A tyrosine on one of the target's helices lay within reach of both helices of the starting design, a 70-residue minibinder. The target was a protein from the Microgenomates group annotated as containing a polymerase beta domain, and the sequence used may cover only one domain of it.

Target sequence: MKNSKDKILAYIQTNRSAKPVDLARHLGLSRVRIHTRLKELMAQGVLTKSGQSPQVHYSIAKPAKDDSLNSVVNRIVAGYHPEKVILFGSRARGHAHPDSDIDLLIIKDTPDDYWTRVKKVITLHNSFTPLDFWVVTPTELDQAVKERRIFLTQEILGKGRVVYDKHPTV

Starting binder: MDELVKKTWKIIESLAEIINEIWRIMAREDVSYEEKSELYKMEETAQKMINILAKILNKIAKLKEYLRNQ

That tyrosine was Tyr114. The binder's first helix lay along it and the target's Trp115, while the second ran past Glu147 and Arg149, along the strand bearing Asp132, Phe133 and Trp134, and on to a loop containing Phe128.

All structures and binding outcomes here were computed, and none came from an assay. Each mutant was made from the best binder so far, called the template, and its substitutions were carried forward only if it became the new template.

## Mutant 1: position 44

The binder received aspartate in place of Glu44, which had formed a salt bridge with the target's Arg149 and rested against Phe151. Carrying this substitution, it was predicted to bind better, and it became the template.

Asp44 kept the bridge but left Phe151, and the binder's Lys48 now met the target's Trp134. The shorter acid may have held the same charge pair with less flexibility to lose.

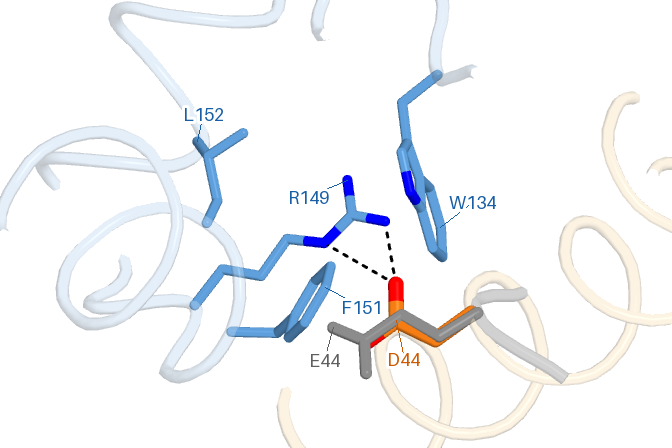
Aspartate (orange) in place of Glu44 (gray), with the target's Trp134, Arg149, Phe151 and Leu152 (blue). Only one of the repeated predictions is pictured each time, with dashes for its possible hydrogen bonds; only those that persist from model to model count as bonds in the text.

## Mutant 2: position 13

Aspartate was put in place of Glu13, which had lain against the target's Trp115. The substitution appeared highly detrimental to predicted binding.

No reliable bound structure emerged. Aspartate offers one less methylene to an aromatic ring and favors helices less than glutamate does, and either could have mattered.

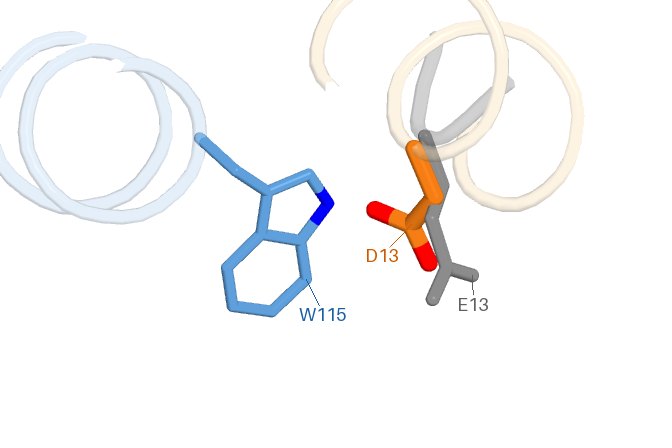
Aspartate in place of Glu13, with the target's Trp115.

## Mutant 3: positions 20, 41, 44 and 65

This mutant had isoleucine in place of Asn20, glutamate in place of Lys41 and of Asp44, and aspartate in place of Glu65. Asn20 had hydrogen-bonded to the backbone of the target's Tyr114, Asp44 had paired with Arg149, and Glu65 had touched the target's Lys62; Lys41 had no lasting partner. What followed for binding was a predicted impairment.

Ile20 touched the target's Asp113 and Tyr114 but could not hydrogen-bond, and Asp65 lost its partner. Glu44 reversed the earlier substitution, again at the expense of Lys48's contact, and probably shared the blame.

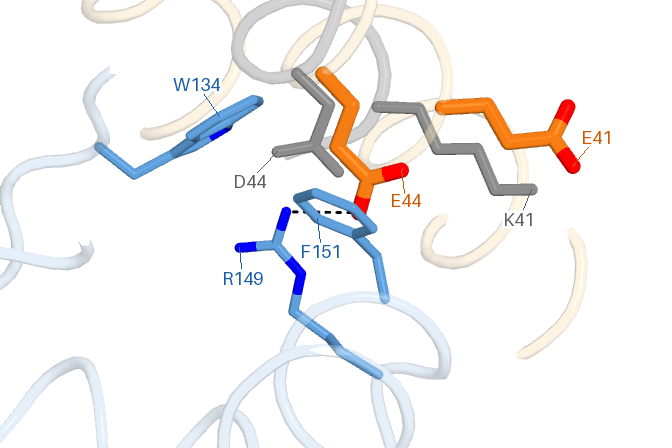
Glutamate in place of Asp44 and Lys41, with the target's Trp134, Arg149 and Phe151.

## Mutant 4: positions 23, 44, 47 and 62

The substitutions were glutamine in place of Trp23, tryptophan in place of Asp44, tyrosine in place of Gln47 and leucine in place of Lys62. On the target, Trp23 had touched Tyr114, Arg117 and Glu140, and Asp44 had bridged to Arg149. Gln47 had hydrogen-bonded to Tyr114 and the Phe133 backbone, and Lys62 to the Phe128 backbone. Against the template, predicted binding was far weaker.

Gln23 made no lasting contact. Both new rings reached the target's Trp134, and Leu62 stayed on Phe128, but the salt bridge and all three hydrogen bonds vanished. Nonpolar contact apparently could not replace them.

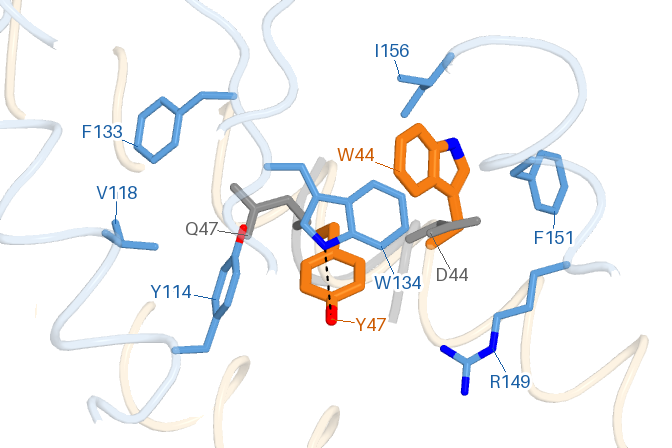
Tyrosine in place of Gln47 and tryptophan in place of Asp44, with target residues including Tyr114, Phe133, Trp134 and Arg149.

## Mutant 5: positions 20, 43, 44 and 65

Here the binder had arginine in place of Asn20, alanine in place of Glu43, glycine in place of Asp44 and glutamine in place of Glu65. Both Glu43 and Asp44 had paired with the target's Arg149, while Asn20 had bonded to its Tyr114 backbone and Glu65 had touched its Lys62. The prediction was a much poorer binder than the template.

All those interactions disappeared, the binder shifted, and its Lys36 and Tyr40 left the target's Glu147. Removing both partners of Arg149 plausibly unmoored this end.

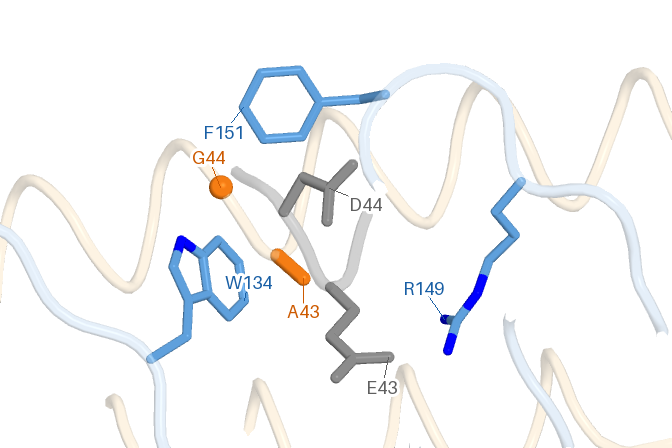
Glycine in place of Asp44 and alanine in place of Glu43, with the target's Trp134, Arg149 and Phe151.

## Mutant 6: positions 12 and 23

Glutamate went in place of Ile12, which had touched the target's Trp115 and Ile122, and tyrosine in place of Trp23, which had touched Tyr114, Arg117 and Glu140. Carrying both, the binder was expected to bind far worse.

Glu12 lost Ile122, and Tyr23 lost Arg117. A charge on a nonpolar patch is costly to strip of water, making Glu12 the likelier, though unproven, cause.

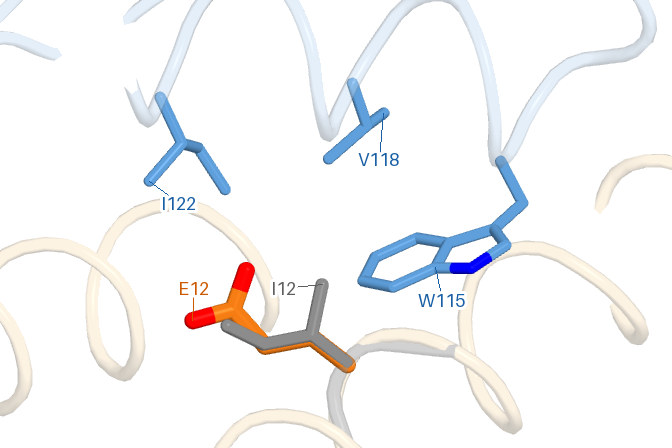
Glutamate in place of Ile12, with the target's Trp115, Val118 and Ile122.

## Mutant 7: positions 13, 44, 47 and 51

This mutant combined aspartate in place of Glu13, serine in place of Asp44 and of Gln47, and histidine in place of Asn51. The first two had contacted the target's Trp115 and Arg149, respectively, and both amides had hydrogen-bonded to its Phe133 backbone. The set appeared severely detrimental to modelled binding.

The binder could not be placed reliably. Asp13 had done as much alone, so little could be learned about the others.

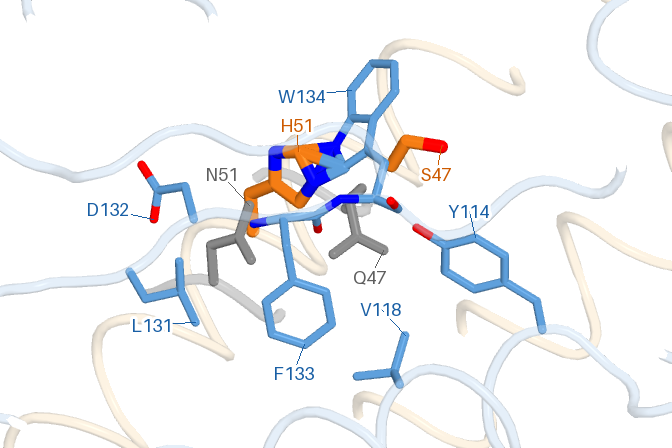
Histidine in place of Asn51 and serine in place of Gln47, with target residues including Tyr114, Asp132, Phe133 and Trp134.

## Mutant 8: positions 19 and 62

The binder was changed by leucine in place of Ile19, a neighbor of the target's Tyr114, and methionine in place of Lys62, which had touched Phe128 and bonded to its backbone. A large predicted impairment followed.

Both kept their neighbors, but Met62 lacked the hydrogen bond. The binder's Ala16 and Asn20 also lost their contact and bond, respectively, to Tyr114, suggesting that reshaping position 19 disturbed the fit there.

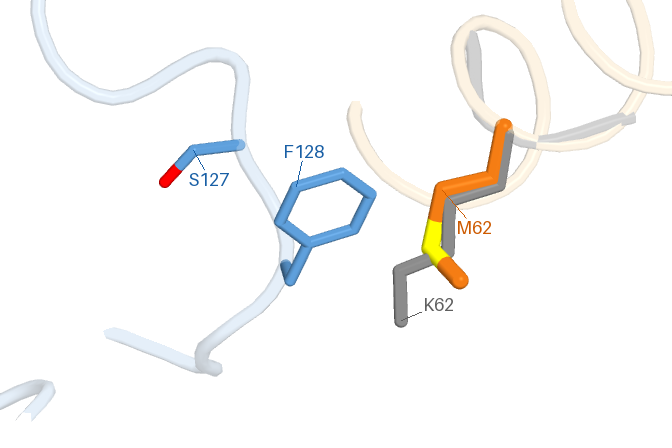
Methionine in place of Lys62, with the target's Ser127 and Phe128.

## Mutant 9: positions 48, 55, 65 and 68

Serine stood in place of Lys48, arginine in place of Lys55, isoleucine in place of Glu65 and glutamine in place of Arg68. Lys48 had lain on the target's Trp134, and Lys55 had bridged Asp101 and Asp132. Glu65 had touched the target's Lys62, as had Arg68, faintly. Compared with the template, computed binding was weaker.

Arg55 preserved both bridges, but the other three only grazed the target. Losing lysine's long chain over Trp134 may have contributed.

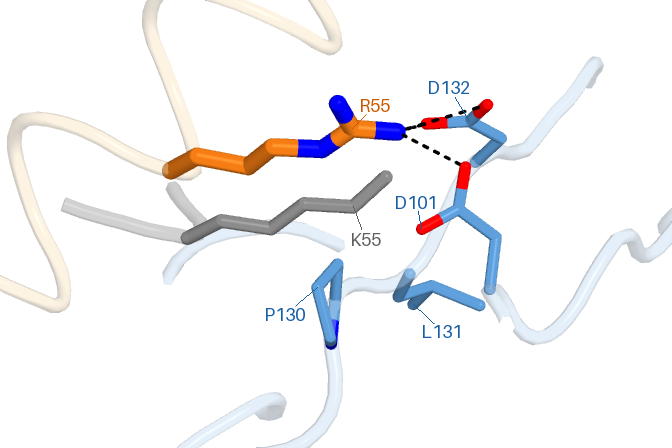
Arginine in place of Lys55, with the target's Asp101, Pro130, Leu131 and Asp132.

## Mutant 10: positions 2, 26, 58 and 65

The substitutions were glutamate in place of Asp2, arginine in place of Met26, valine in place of Asn58 and tyrosine in place of Glu65. The first two had no regular partners, Asn58 had brushed the target's Ser127, and Glu65 had touched its Lys62. By prediction this was likely a better binder, and it became the template.

Val58 and Tyr65 both settled against the target's Phe128, while Arg26 grazed Glu147. Covering the Phe128 ring plausibly helped, although the binder's Lys62 lost its backbone bond there and no substitution was tested alone.

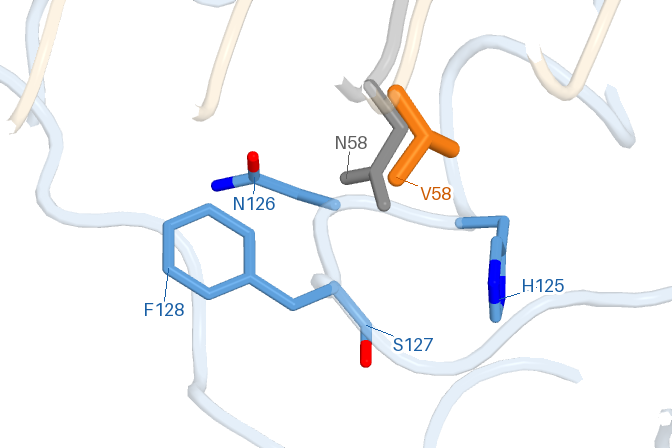
Valine in place of Asn58, with the target's His125, Asn126, Ser127 and Phe128.

## Mutant 11: positions 12, 43, 55 and 61

This mutant had leucine in place of Ile12 and of Lys55, methionine in place of Glu43 and isoleucine in place of Ala61. On the target, Ile12 had touched Trp115 and Ile122, Lys55 had bridged Asp101 and Asp132, Glu43 had bridged Arg149, and Ala61 had skimmed Pro63 and Phe128. Carrying these, the binder was predicted to bind far worse.

Leu12 kept its contacts, but three salt bridges disappeared and the binder's Tyr65 left Phe128. A new bridge from Arg26 to the target's Glu147 apparently could not offset these losses.

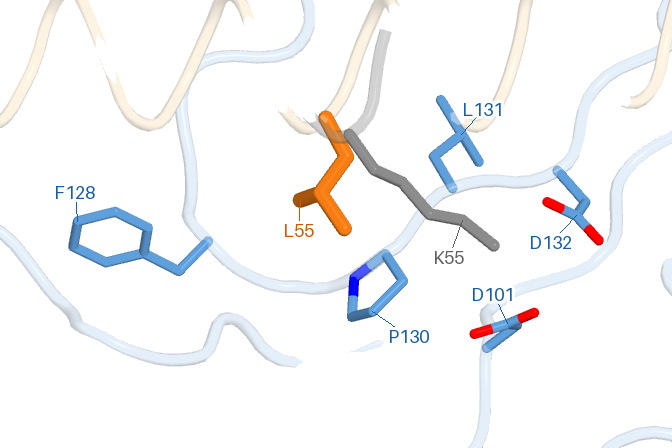
Leucine in place of Lys55, with target residues including Asp101, Pro130 and Asp132.

## Mutant 12: positions 51 and 57

Arginine was put in place of Asn51, which had touched the target's Asp132 and bonded to the Phe133 backbone, and methionine in place of Leu57, which had grazed Ile122. The pair appeared very detrimental to computed binding.

No dependable complex was obtained. Despite the nearby acid, arginine may have been too long for a spot so close to the target's backbone.

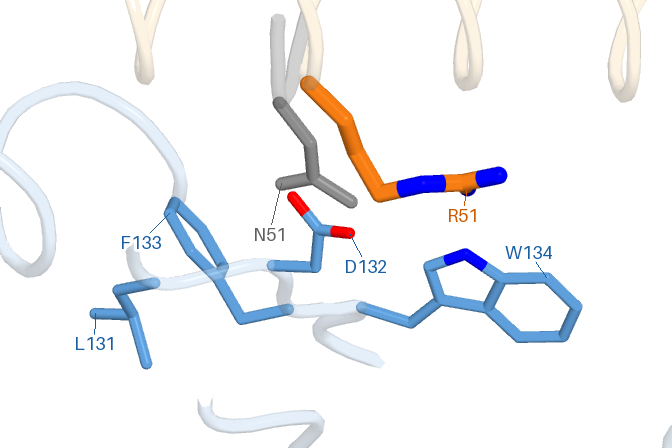
Arginine in place of Asn51, with the target's Leu131, Asp132, Phe133 and Trp134.

## Mutant 13: positions 11 and 23

The binder was changed by leucine in place of Ile11, which had no stable target contact, and phenylalanine in place of Trp23, by now touching only the target's Tyr114. What followed was a predicted enhancement, and this mutant became the template.

Phe23 stayed on Tyr114, so a smaller ring seemed sufficient. The contacts did not explain the gain: the binder's Tyr33 left the target's Arg148, and its Glu17 approached the like-charged Asp113.

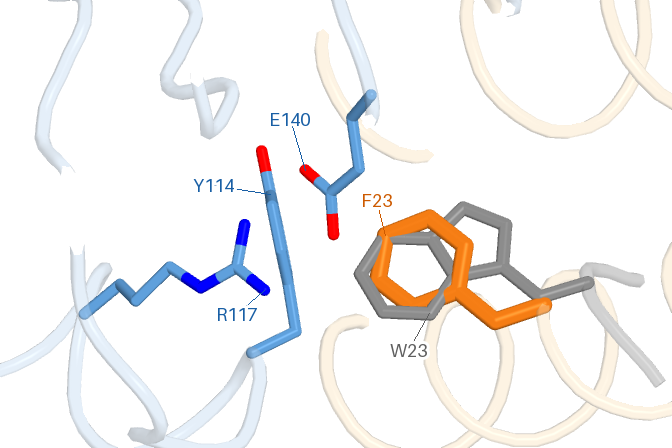
Phenylalanine in place of Trp23, with the target's Tyr114, Arg117 and Glu140.

## Mutant 14: position 52

Serine went in place of Ile52, which had no persistent contact with the target. Set against the template, predicted binding was about equivalent, and the template was retained.

Ser52 also stayed clear of the target, which probably explained the tolerance.

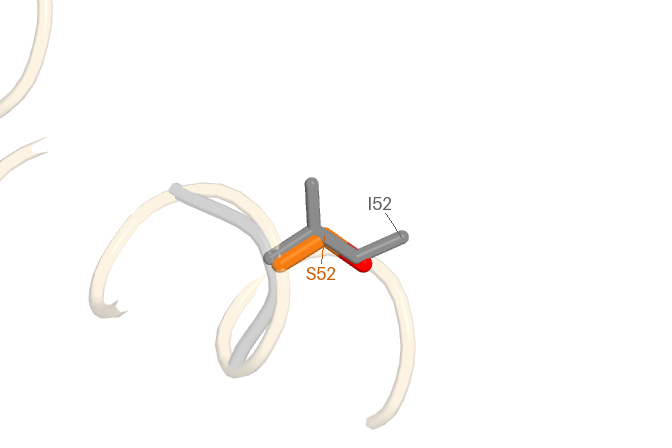
Serine in place of Ile52, with no target residue near enough to draw.

## Mutant 15: positions 12, 17, 36 and 40

Here there was leucine in place of Ile12, valine in place of Glu17, tyrosine in place of Lys36 and phenylalanine in place of Tyr40. Ile12 had touched the target's Ile122, and Glu17 had sat near Asp113. Lys36 and Tyr40 had held Glu147 by a salt bridge and a hydrogen bond. The prediction was a far poorer binder than the template.

Its placement was uncertain. Neither new ring could reproduce those bonds to Glu147, which may have outweighed any relief of repulsion at Asp113.

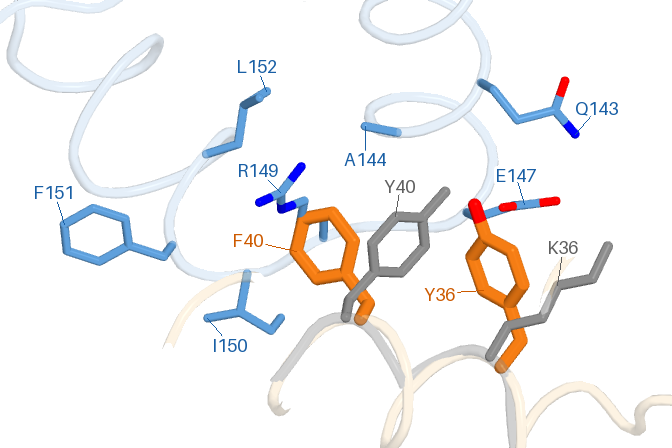
Phenylalanine in place of Tyr40 and tyrosine in place of Lys36, laid onto the template's pose, with target residues including Ala144, Glu147 and Arg149.

## Mutant 16: positions 9, 13, 51 and 62

The substitutions were phenylalanine in place of Trp9, isoleucine in place of Glu13, glutamine in place of Asn51 and arginine in place of Lys62. Trp9 had spanned the target's Trp115, Lys119 and Ile122, and the others had contacted Trp115, the Phe133 backbone and Phe128, respectively. Carrying all four, the binder was expected to bind much worse.

No trustworthy arrangement emerged. As in every earlier mutant at position 13 or 51, a close fit may have been spoiled, but the causes could not be separated.

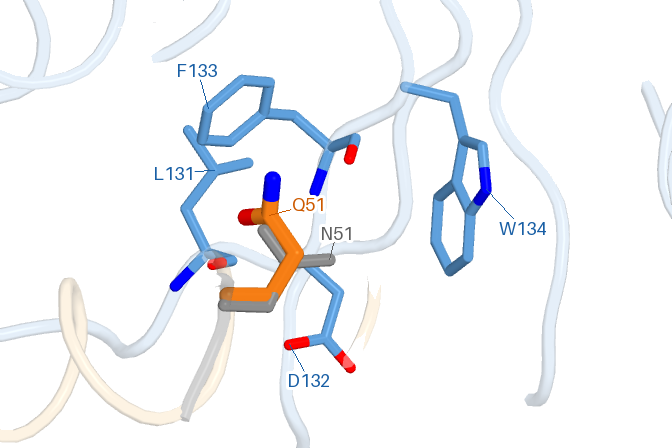
Glutamine in place of Asn51, laid onto the template's pose, with the target's Leu131, Asp132, Phe133 and Trp134.

## Mutant 17: positions 12, 16, 44 and 48

This mutant had methionine in place of Ile12, leucine in place of Ala16, valine in place of Asp44 and phenylalanine in place of Lys48. On the target, Ile12 had met Ile122, Ala16 both Tyr114 and Trp115, Asp44 Arg149, and Lys48 Trp134. The combination appeared strongly detrimental to predicted binding.

The complex could not be modelled with confidence. Leu16 may have crowded the two rings, and Val44 could not pair with arginine.

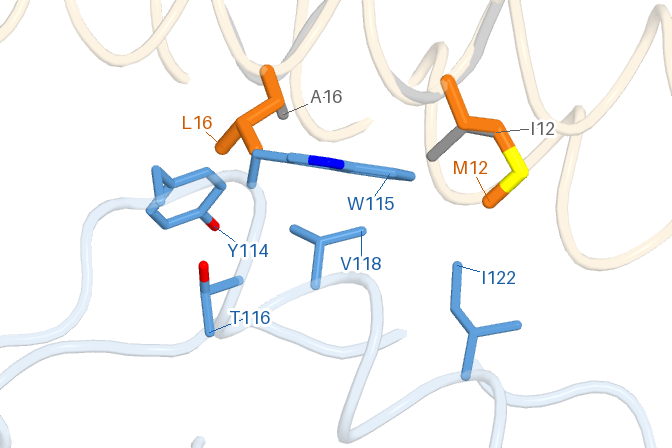
Methionine in place of Ile12 and leucine in place of Ala16, laid onto the template's pose, with target residues including Tyr114, Trp115 and Ile122.

## Mutant 18: positions 37, 49, 56 and 68

The binder was changed by alanine in place of Ser37, glycine in place of Met49, leucine in place of Ile56 and glutamate in place of Arg68, none of which had steadily touched the target. An enhancement of modelled binding followed, and this became the template.

The new residues were equally detached, though the binder's Ile50 gained contact with the target's Phe133. The effect was presumably indirect, and the contacts left its origin unclear.

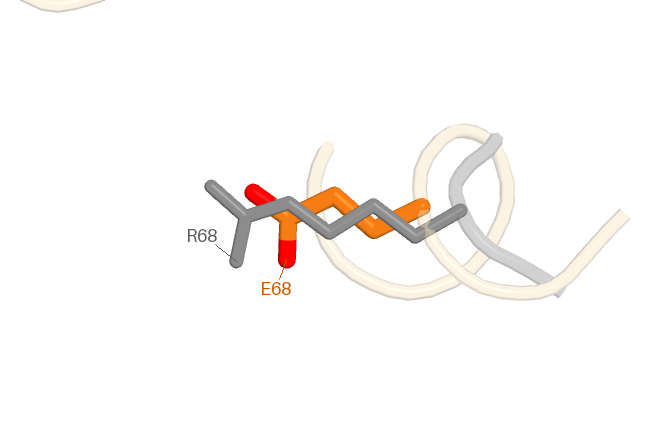
Glutamate in place of Arg68, with no target residue near enough to draw.

## Mutant 19: position 54

Serine was put in place of Ala54, which had rested on the target's Ile122. Relative to the template, computed binding was roughly equivalent, so alanine stayed.

Ser54 kept the contact, suggesting room for a small hydroxyl but no benefit from it.

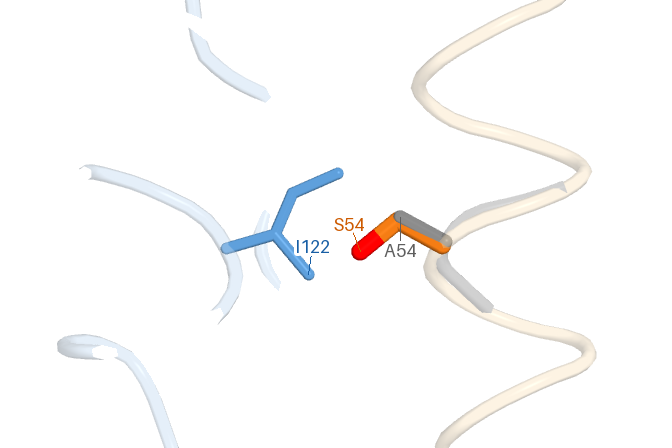
Serine in place of Ala54, with the target's Ile122.

## The final design and its site

The best design was mutant 18, which also carried the substitutions of mutants 1, 10 and 13. It had a confidently modelled interface and was predicted to bind far better than the starting binder.

Final binder: MEELVKKTWKLIESLAEIINEIFRIRAREDVSYEEKAELYKMEDTAQKGINILAKLLVKIAKLKYYLENQ

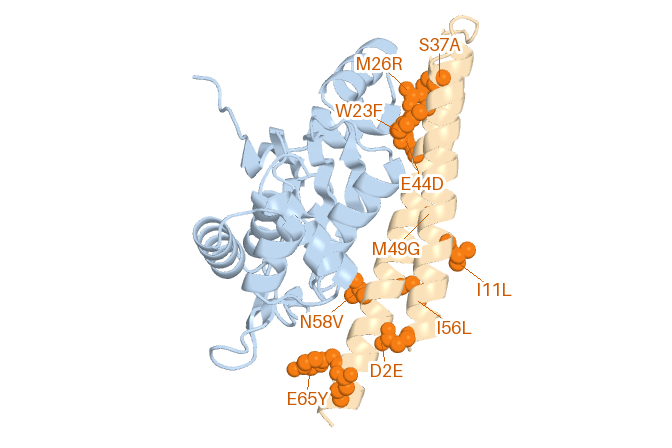
The whole final complex, with the target in pale blue, the binder in pale orange and side chains that differ from the start as orange spheres.

The predictions favored close nonpolar cover of the target's Tyr114, Trp115, Val118 and Ile122, supplied by the binder's Trp9, Ile12, Ala16, Ile19, Phe23, Ile50 and a small residue at 54. They favored glutamate over aspartate at 13, beside Trp115, and hydrophobic side chains at 58 and 65, around the target's Phe128.

They also favored precisely placed polar groups. The binder's Asn20, Gln47 and Asn51 offered amides to the target's Tyr114 and the Phe133 backbone. Glu43 and the shorter Asp44 paired with the target's Arg149, Lys36 and Tyr40 held its Glu147, a positive charge at 55 bridged its Asp101 and Asp132, and Lys48 lay across its Trp134.

The predictions argued against trading these polar groups for hydrophobic bulk, putting a charge at 12, or enlarging 16 or 51, although those warnings rested on mutants with several substitutions at once.